Client: This site asks a binder to satisfy opposites at once. An acidic stretch of helix lies beside a basic, tyrosine-rich strand end, with a greasy patch close by. The target is the putative mRNA interferase YoeB, the toxin half of a bacterial toxin-antitoxin pair, and the binder is an antibody Fv. Here are the sequences.

Target sequence: MSQKTKLQNKKAATENAQVSFTTIGWEDFEHWRASDTKIHAEICRLIGECMRTPFEGLGKPEPLKGDLSGYWSRRITKEHRFVYYFSAGMLTVIACRYHY

Starting antibody, VH then VL: VH: DVQLQESGPSLVKPSQTLSLTCSVTGDSLSFFRWSWIRKFPGNRLEYMGYVTLLGGTKYNPSLKSRISITRDTSKNQYYLDLNSVTTEDTATYYCANSPLRYWGQGTLVTVSA VL: DIVLTQSPATLSVTPGNSVSLSCRASQSIEKALHWYQQKSHESPRLLIKYASESLSGIPSRFSGSGSGTDFTLSINSVETEDFGMYFCQQEKSFPPTFGGGTKLEIK

Folding the sequences together gives this model.
């Protein structure tokens, strides 16, 4: 893959970035929207951070192992983790409640 | 798209371990957590706990050290073990995703001598 | 654990009439309350999530209201297929807990 193509893919991902949720990811997100606005806001902040810098920054991002190799985790609180996947400009929120 | 099916014995003797299997078909990426719930005679529902794809668990404190929920992701199966059962553990047992949108059909387990 | 108290325990109704089912929480759960229907030999079916949010595939005659500690499920113009058990469930705190249920039966 050429350097021009890599730069173009990075630019396209930034400009056309998408967020999707698995069923559980969306249910967790709805839970926080309904029950704790501070945690909901933190998750939204982590989503924005993931879109800007998917593997660095807020929440101490760490790669997961085992059956979720290729997936990542960021900390929301002591008890709750933001579990996600990022590829080709798409962020997929896997779960954002409880600890894995 | 997603189907859950409980299996295991319908009769267990007191003091034994109740062991059930939840078999799942469908898109596994949509289901990060798998729960066990039981319904007692008289229509009381009790959430028992969950297991995640990474093996993390959380259990209802009412069940303490009696409960173990495990998984085998290569088989898409999730397991409930409930130790030292008594007749009070007679119930219909369900597996479900978390939170409880898709439920299995349930399996009645009777604890009797 | 958060205790949910459902009332009445049994509600007898003539089809076509409207009913309201009550669920009261022992402490504030904000809007983290779900309503389920369960008919004989069936699994619970989610009707309303987060106190008042409707779901695709659920008849519009079902609606929910409330926040904090007091919640209501309303069924406008009850149909014969609506008879069965109704449960509320809180998801504010672990473990999730269920109410004792309201049986909706034909008068």
């Amino acid at each position: 893959m050429s350097q021009k193509t890599k730069l173009q893919n990075k630019k396209a991902a930034t400009e056309n970035a998408q967020v999707s949720f698995t069923t559980i990811g969306w249910e967790d997100f709805e839970h926080w929207r309904a029950s704790d606005t501070k945690i909901h806001a933190e998750i939204c902040r982590l989503i924005g951070e993931c879109m800007r810098t998917p593997f660095e920054g807020l929440g101490k991002p760490e790669p997961l192992k085992g059956d979720l190799s290729g997936y990542w985790s960021r900390r929301i609180t002591k008890e709750h983790r933001f579990v996600y996947y990022f590829s080709a400009g798409m962020l997929t929120v896997i779960a954002c409640r409880y600890h894995y | 798209d997603v189907q859950l099916q409980e299996s295991g014995p319908s009769l267990v003797k007191p003091s034994q371990t109740l062991s059930l299997t939840c078999s799942v078909t469908g898109d596994s990426l949509s289901f990060f957590r798998w729960s066990w719930i039981r319904k007692f005679p008289g229509n009381r529902l009790e959430y028992m706990g969950y297991v995640t794809l990474l093996g993390g668990t959380k259990y209802n404190p009412s069940l303490k050290s009696r409960i173990s929920i495990t998984r085998d992701t290569s088989k898409n199966q999730y397991y409930l073990d409930l130790n030292s059962v008594t007749t009070e553990d007679t119930a219909t047992y369900y597996c479900a995703n978390s939170p409880l949108r898709y439920w299995g059909q349930g399996t009645l387990v009777t604890v009797s001598a | 654990d958060i205790v949910l108290t459902q009332s009445p325990a049994t509600l007898s109704v003539t089809p076509g009439n409207s009913v309201s089912l009550s669920c009261r929480a022992s402490q504030s759960i904000e809007k983290a309350l779900h309503w389920y229907q369960q008919k004989s030999h069936e699994s619970p079916r989610l009707l309303i999530k987060y106190a008042s949010e409707s779901l695709s595939g659920i008849p519009s005659r079902f609606s929910g209201s409330g926040s904090g500690t007091d919640f209501t499920l309303s069924i406008n113009s009850v149909e014969t297929e609506d008879f069965g058990m109704y449960f509320c469930q809180q998801e504010k705190s672990f473990p999730p807990t269920f109410g004792g249920g309201t049986k909706l039966e034909i008068k």

What does the starting model show?

Consultant: Everything here, structures and outcomes alike, is computed; no assay stands behind it. Numbering runs sequentially along each chain, so it is not an antibody scheme. In the starting model, H:R33 pairs with the target's acidic D28, and L:E91 with its basic R97. H:F32 and H:L54 cover the greasy patch around the target's L68 and Y100, while L:Y50 lies along the helix at E30, H31 and A34. This start is our first baseline.

Client: Take L:E91 in CDR-L3, which forms a salt bridge with the target's R97, packs against it and makes a backbone H-bond to it. Briefly: L:E91D and binding?

Consultant: Predicted to improve it, so this variant becomes the baseline. L:D91 keeps the salt bridge and the backbone H-bond to R97, and adds a backbone H-bond to the target's H31. Probably the shorter acid fits here without giving up the charge that R97 calls for.

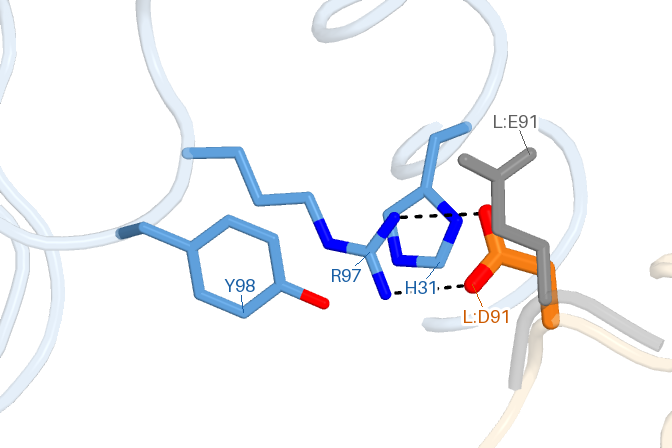
Close-up of L:E91D near the target's H31, R97 and Y98, with the old side chain gray, the new one orange and the target's residues blue. Throughout, dashed lines are the polar contacts of just the one model drawn; the discussion ignores those that don't recur across predictions.

Client: Next, H:S30 in CDR-H1, which only grazes the target's T22, T23 and I24. With H:S30N, is binding to the target tightened or loosened?

Consultant: Loosened, the model predicts, and the baseline stays. H:N30 has no steady contact of its own. Its neighbour H:F32 also loses the target's L68, A95 and Y100, and that lost nonpolar contact is the likelier cost.

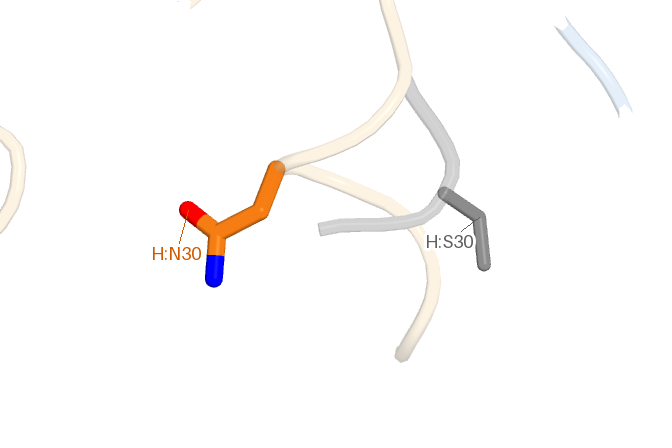
H:S30N, with the old binder laid onto the new pose; no target residue is close enough to be drawn.

Client: H:R33 in CDR-H1 pairs with the target's D28, H-bonds to the backbone of R97 and packs on Y98. H:R101 in CDR-H3 packs on T23. We are deciding which designs to keep: should the H:R33Y + H:R101S variant bind worse than the baseline?

Consultant: Yes, far worse by prediction, so the baseline stands. H:Y33 keeps only the packing on the target's Y98, and H:S101 touches nothing steadily. Losing the positive charge opposite D28 probably hurts, but the two changes came together and can't be separated.

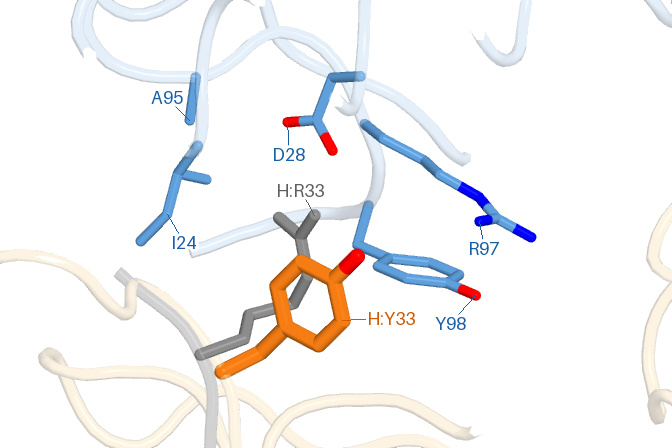
Close-up of H:R33Y near the target's I24, D28, A95, R97 and Y98.

Client: H:L54 in CDR-H2 packs on the target's L68 and Y100. Briefly: H:L54D and binding?

Consultant: Expected to impair it; we keep the baseline. H:D54 still leans on the target's L68 but loses Y100. Nearby, H:F32 also loses Y100, H:G56 its backbone H-bond with Y100, and H:T73 its H-bond to D67. A charged side chain is likely a poor partner for a nonpolar surface like L68.

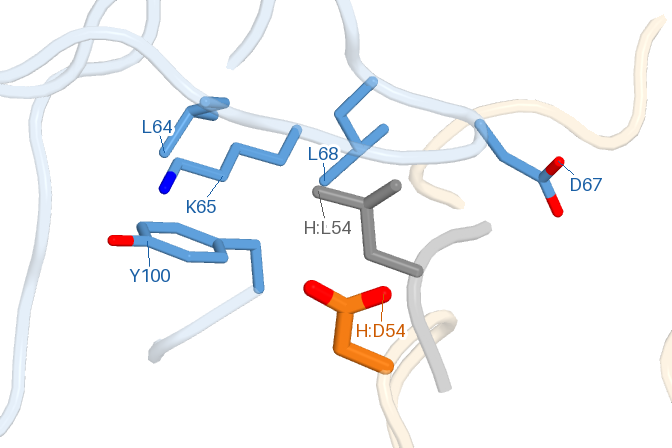
Close-up of H:L54D near the target's L64, K65, D67, L68 and Y100.

Client: Two more CDR-H2 positions: H:L53 barely reaches the target's D67, and H:G56 shares a backbone-to-backbone H-bond with Y100. With H:L53F + H:G56T, is binding tightened or loosened?

Consultant: Loosened, by the look of the predictions, and the baseline is unchanged. Yet H:F53 now packs on the target's L68, and H:T56 packs on Y100 and H-bonds to its backbone through its side chain. The contacts don't explain the loss, and nothing shows which change is responsible.

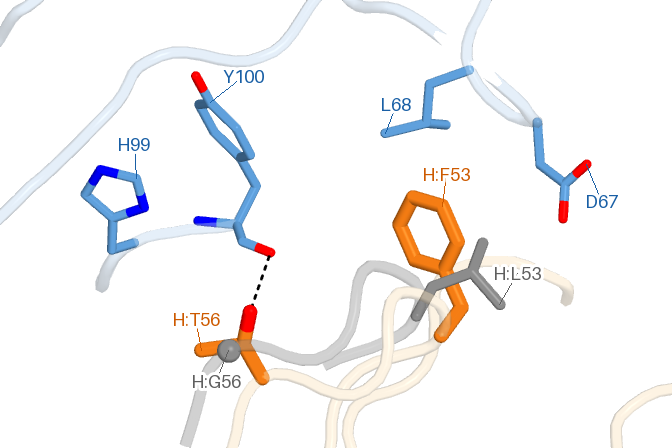
Close-up of H:L53F + H:G56T near the target's D67, L68, H99 and Y100.

Client: Staying with H:G56 and its backbone H-bond to the target's Y100, we add H:P99 in CDR-H3, which has no steady contact in the current model. Should the H:G56R + H:P99S variant bind worse than the baseline?

Consultant: No, it is predicted to bind better, and it becomes the baseline. H:R56 packs on the target's H99 and Y100 and H-bonds to H99, while H:S99 H-bonds to E27. These new polar contacts may outweigh those lost, among them H:T73's H-bond to D67. The credit can't be divided between the two.

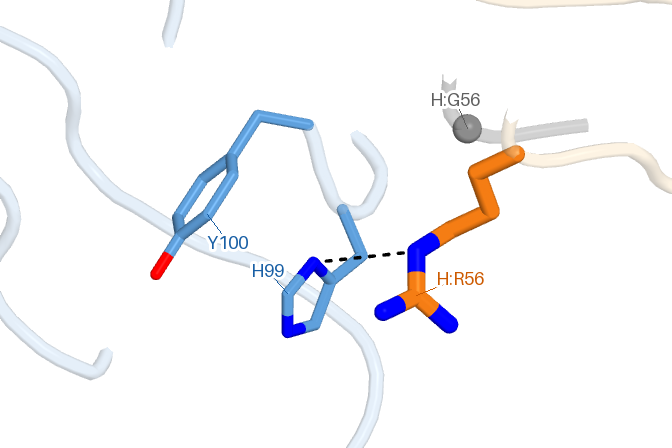
Close-up of H:G56R near the target's H99 and Y100.

Client: Back to CDR-L3, where L:D91 now holds the target's R97 by a salt bridge and a backbone H-bond. Briefly: L:D91T and binding?

Consultant: Impairs it, and by a large margin, in the predictions. The baseline remains. L:T91 keeps the backbone H-bond to R97 but has no charge to offer, so the salt bridge goes. That is the likely reason. H:F31 does gain the target's L68, Y71 and I94, while H:F32 loses L68 and A95.

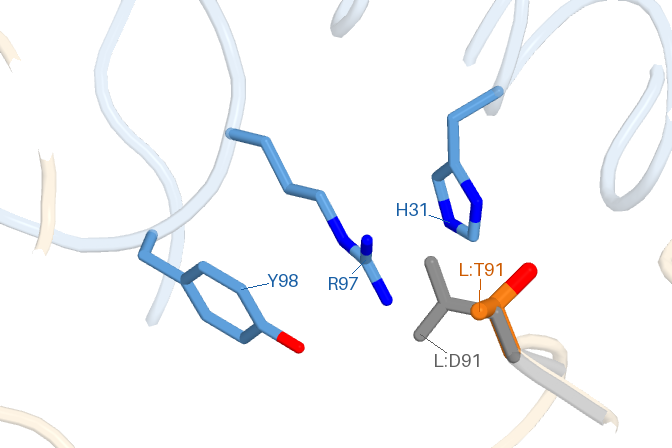
Close-up of L:D91T near the target's H31, R97 and Y98.

Client: H:T52 in CDR-H2 packs on the target's Y100 and H-bonds to its backbone. With H:T52R, is binding tightened or loosened?

Consultant: Loosened, and heavily, by prediction; we stay with the baseline. On paper H:R52 gains: it packs on the target's Y98, H99 and Y100 and H-bonds to the backbone of R97, Y98 and H99. H:F32 loses L68, but that hardly accounts for so large a drop. The contacts leave it unexplained, a reminder that more contacts need not mean better predicted binding.

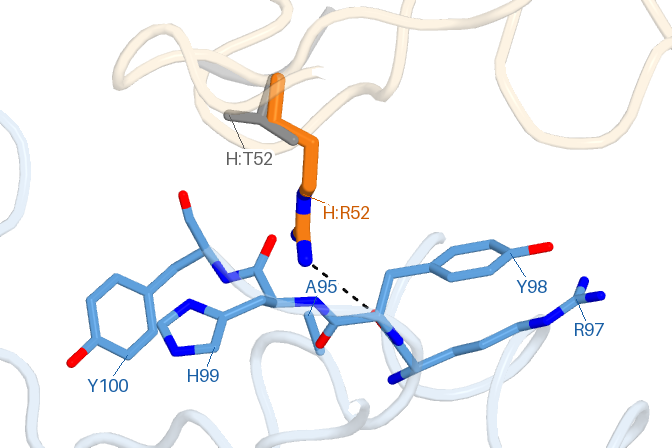
Close-up of H:T52R near the target's A95, R97, Y98, H99 and Y100.

Client: L:E30 in CDR-L1 packs on the target's S35 and H-bonds to the backbone of D36. Should the L:E30K variant bind worse than the baseline?

Consultant: No, better, the model expects, so L:K30 joins the baseline. It still packs on S35 but gives up the H-bond at D36. Removing a negative charge from the neighbourhood of that acid is a plausible benefit. H:F31 also takes up the target's L68, Y71 and I94 as H:F32 leaves L68 and A95. The same exchange came with the poor L:D91T variant, so it can't be the whole story.

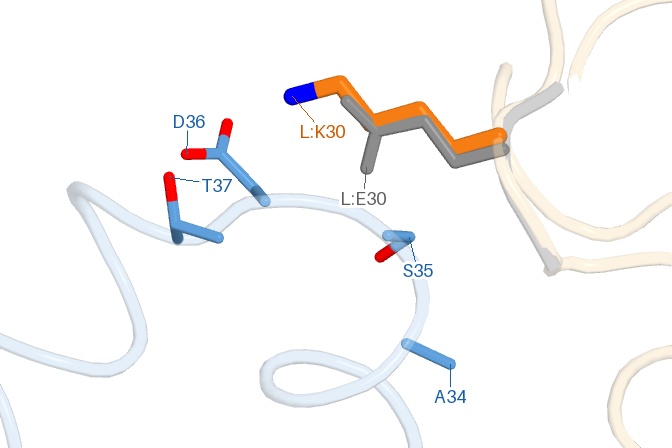
Close-up of L:E30K near the target's A34, S35, D36 and T37.

Client: H:N97 in CDR-H3 makes only glancing contact with the target's E27. Briefly: H:N97V and binding?

Consultant: Predicted to impair it, leaving the baseline as it was. H:V97 has no steady contact, and H:K58 even gains a salt bridge with the target's E79. So little was lost at the interface that the contacts don't account for the result.

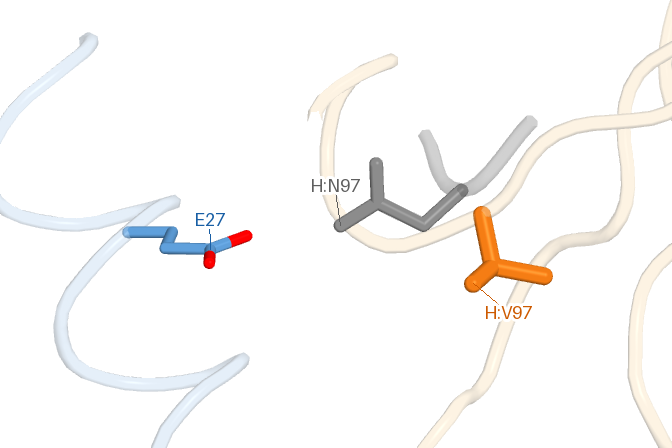
Close-up of H:N97V near the target's E27.

Client: Now one change in each chain. H:T52 H-bonds to the backbone of the target's Y100. L:Y50 in CDR-L2 packs on E30, H31 and A34 and H-bonds to the backbone of H31. With H:T52I + L:Y50E, is binding tightened or loosened?

Consultant: Loosened, to a large degree, in the predictions, and the baseline holds. H:I52 packs on the target's Y98, H99 and Y100 but can't H-bond through its side chain. L:E50 H-bonds to H31 and still packs on it and A34, but leaves E30. An acid on this acidic stretch of helix is probably unwelcome, though the pairing hides each change's share.

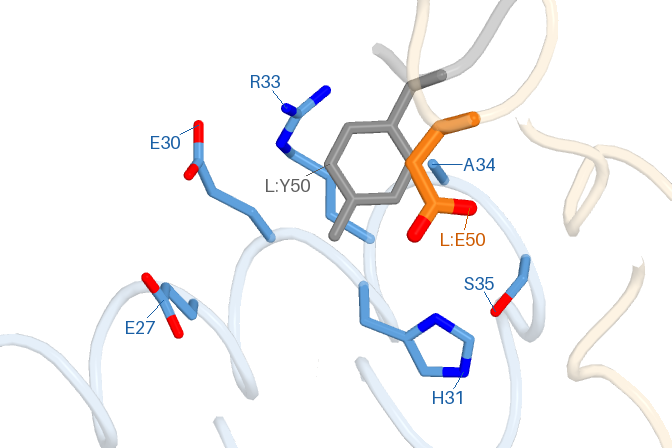
Close-up of L:Y50E near the target's E27, E30, H31, R33, A34 and S35.

Client: H:W34 in CDR-H1 has no steady target contact, while H:Y50 in CDR-H2 packs on the target's Y98. Should the H:W34L + H:Y50N variant bind worse than the baseline?

Consultant: No, it is expected to bind better, and it becomes the baseline. Neither new residue does much directly: H:L34 has no steady contact and H:N50 barely meets Y98. Their neighbours gain instead. H:T52 packs on the target's Y98 and H-bonds to the backbone of H99, and H:F31 reaches I24. Perhaps the smaller side chains give those neighbours room, but the model doesn't prove it or say which change matters.

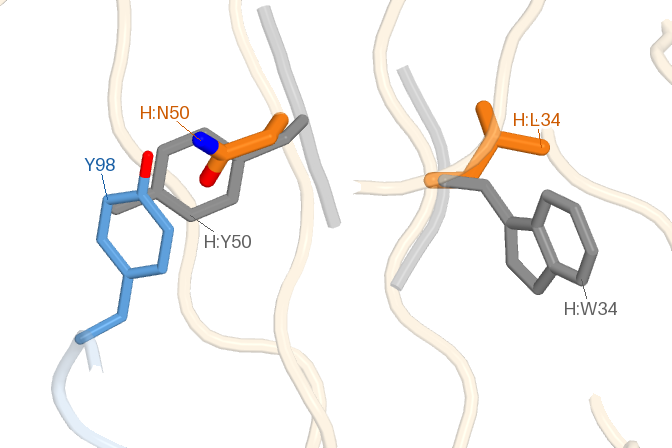
Close-up of H:W34L + H:Y50N near the target's Y98.

Client: H:S28, in CDR-H1, just brushes the target's T23. Briefly: H:S28Q and binding?

Consultant: No real effect predicted, so the baseline is kept. H:Q28 gains an H-bond to T23, but one polar contact there seems to add little.

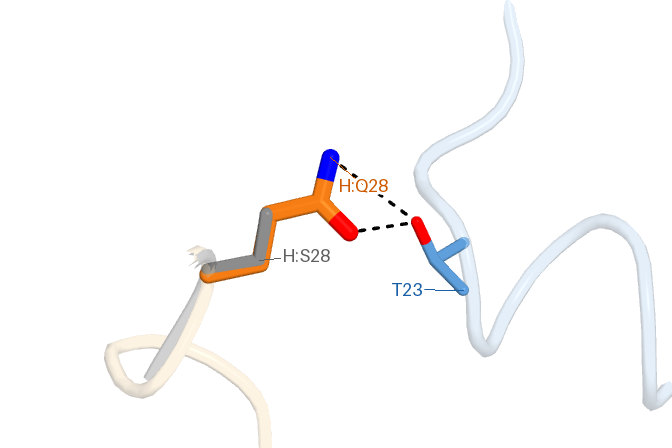
Close-up of H:S28Q near the target's T23.

Client: L:D91 again: in the current model it packs on the target's H31 and keeps its salt bridge with R97. With L:D91Y, is binding tightened or loosened?

Consultant: Loosened, by prediction; the baseline is retained. L:Y91 packs on R97, makes a backbone H-bond to it and H-bonds to the target's Y98. What it lacks is the negative charge, and as with threonine, that is the likely cost. H:T52 and H:K58 also lose their packing on Y98.

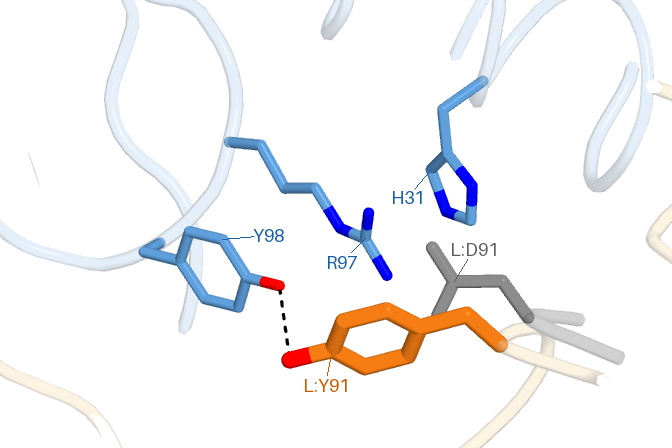
Close-up of L:D91Y near the target's H31, R97 and Y98.

Client: H:F31 in CDR-H1 packs on the target's T22, I24, L68, Y71 and I94, and H:N97 still only skims E27. Should the H:F31M + H:N97H variant bind worse than the baseline?

Consultant: Yes, worse, the predictions say, and the baseline stays. H:M31 keeps only Y71 and I94, and H:H97 has no steady contact. H:R33 also loses its H-bond to the backbone of R97, and H:L54 its backbone H-bond with Y100. Those losses may contribute, but neither change can be blamed alone.

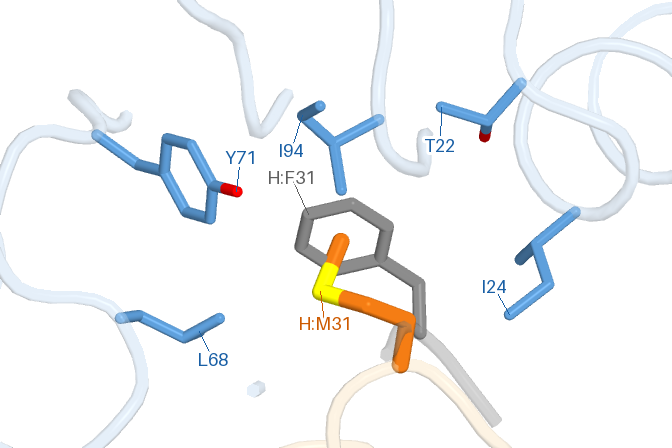
Close-up of H:F31M near the target's T22, I24, L68, Y71 and I94.

Client: H:S99 in CDR-H3 packs on the target's E27 and H-bonds to it, and L:I29 in CDR-L1 barely meets A34. Briefly: H:S99Y + L:I29F and binding?

Consultant: Seemingly no effect, as modelled, so the baseline carries on. H:Y99 packs on the target's E27, D28 and H31 and H-bonds to D28 and R97, while L:F29 has no steady contact. Why the larger set of contacts brings no gain is unclear.

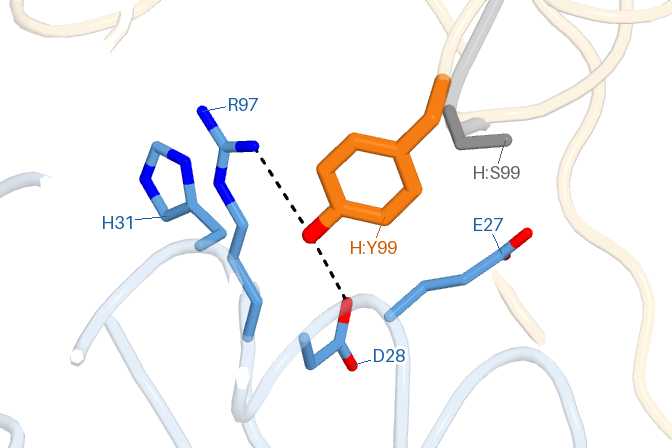
Close-up of H:S99Y near the target's E27, D28, H31 and R97.

Client: H:S99 once more, with its packing and H-bond at the target's E27, together with L:K30, which packs on S35. With H:S99T + L:K30L, is binding tightened or loosened?

Consultant: Seemingly neither, by prediction, and the baseline is unchanged. H:T99 packs on E27 without the H-bond, L:L30 still packs on S35, and L:K92 gains an H-bond to the backbone of S35. Leucine, like lysine, keeps negative charge away from D36, which may be why it is tolerated.

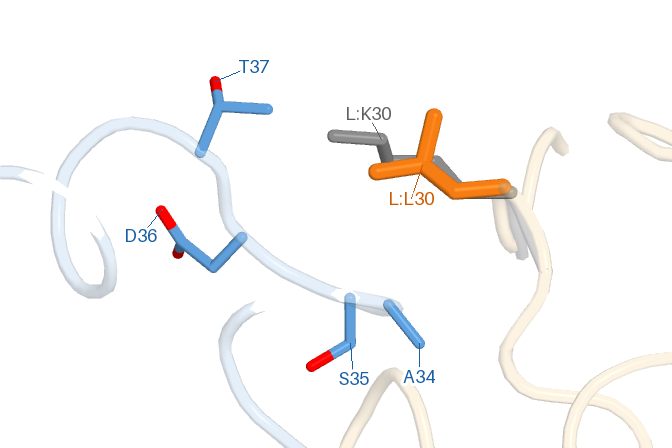
Close-up of L:K30L near the target's A34, S35, D36 and T37.

Client: H:F31 alone this time, packed on the target's T22, I24, L68, Y71 and I94. Should the H:F31I variant bind worse than the baseline?

Consultant: No, about the same, as predicted, so the baseline stays. H:I31 keeps Y71 and I94 but loses the other three, and H:L53 loses I24. A nonpolar side chain still covers part of the greasy patch, which may be enough.

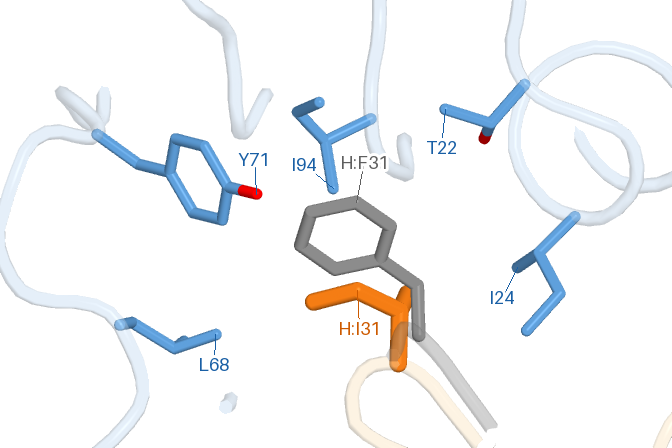
Close-up of H:F31I near the target's T22, I24, L68, Y71 and I94.

Client: Which design comes out best overall, and what should a designer take from it?

Consultant: The best is the H:W34L + H:Y50N variant, which also carries L:E91D, H:G56R, H:P99S and L:E30K. It is predicted to bind far better than the start.

Final antibody, VH then VL: VH: DVQLQESGPSLVKPSQTLSLTCSVTGDSLSFFRLSWIRKFPGNRLEYMGNVTLLGRTKYNPSLKSRISITRDTSKNQYYLDLNSVTTEDTATYYCANSSLRYWGQGTLVTVSA VL: DIVLTQSPATLSVTPGNSVSLSCRASQSIKKALHWYQQKSHESPRLLIKYASESLSGIPSRFSGSGSGTDFTLSINSVETEDFGMYFCQQDKSFPPTFGGGTKLEIK

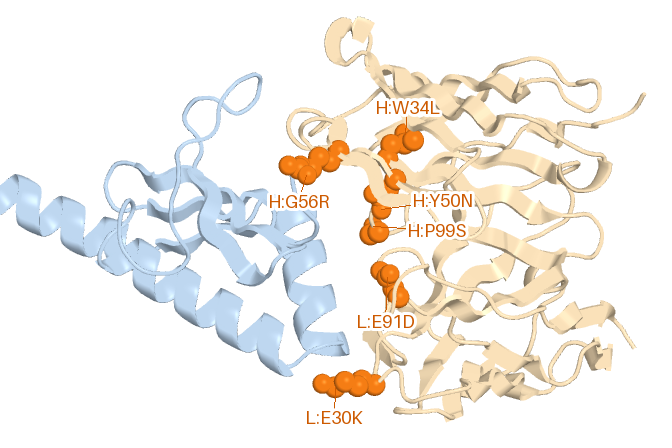
The whole final complex, target pale blue and binder pale orange, with the side chains that differ from the start as orange spheres.

Client: So what does this target want from a binder?

Consultant: The predictions favor matching charge first. L:91 wants a short acid facing the target's R97: aspartate did better than glutamate, and both uncharged replacements did worse. H:33 looks best as arginine, facing D28, though its replacement was tried only alongside another change.

Next comes the greasy patch around I24, L68, Y71 and I94. It favors nonpolar side chains at H:31 and H:54. Isoleucine serves about as well as phenylalanine at H:31, while an acid at H:54 is disfavored.

Along the helix, keep L:50 as tyrosine and avoid adding acids near E30 and D36; at L:30, lysine beat glutamate. H:52 is best left as threonine, since arginine did far worse despite its extra contacts. Arginine at H:56 and serine at H:99 arrived together in a better variant, so their shares are unknown; H:99 also seems to tolerate threonine or tyrosine.

Finally, leave H:S30 and H:N97 alone. They hardly touch the target, yet the changes tried there were predicted to cost binding, for reasons the contacts don't fully show.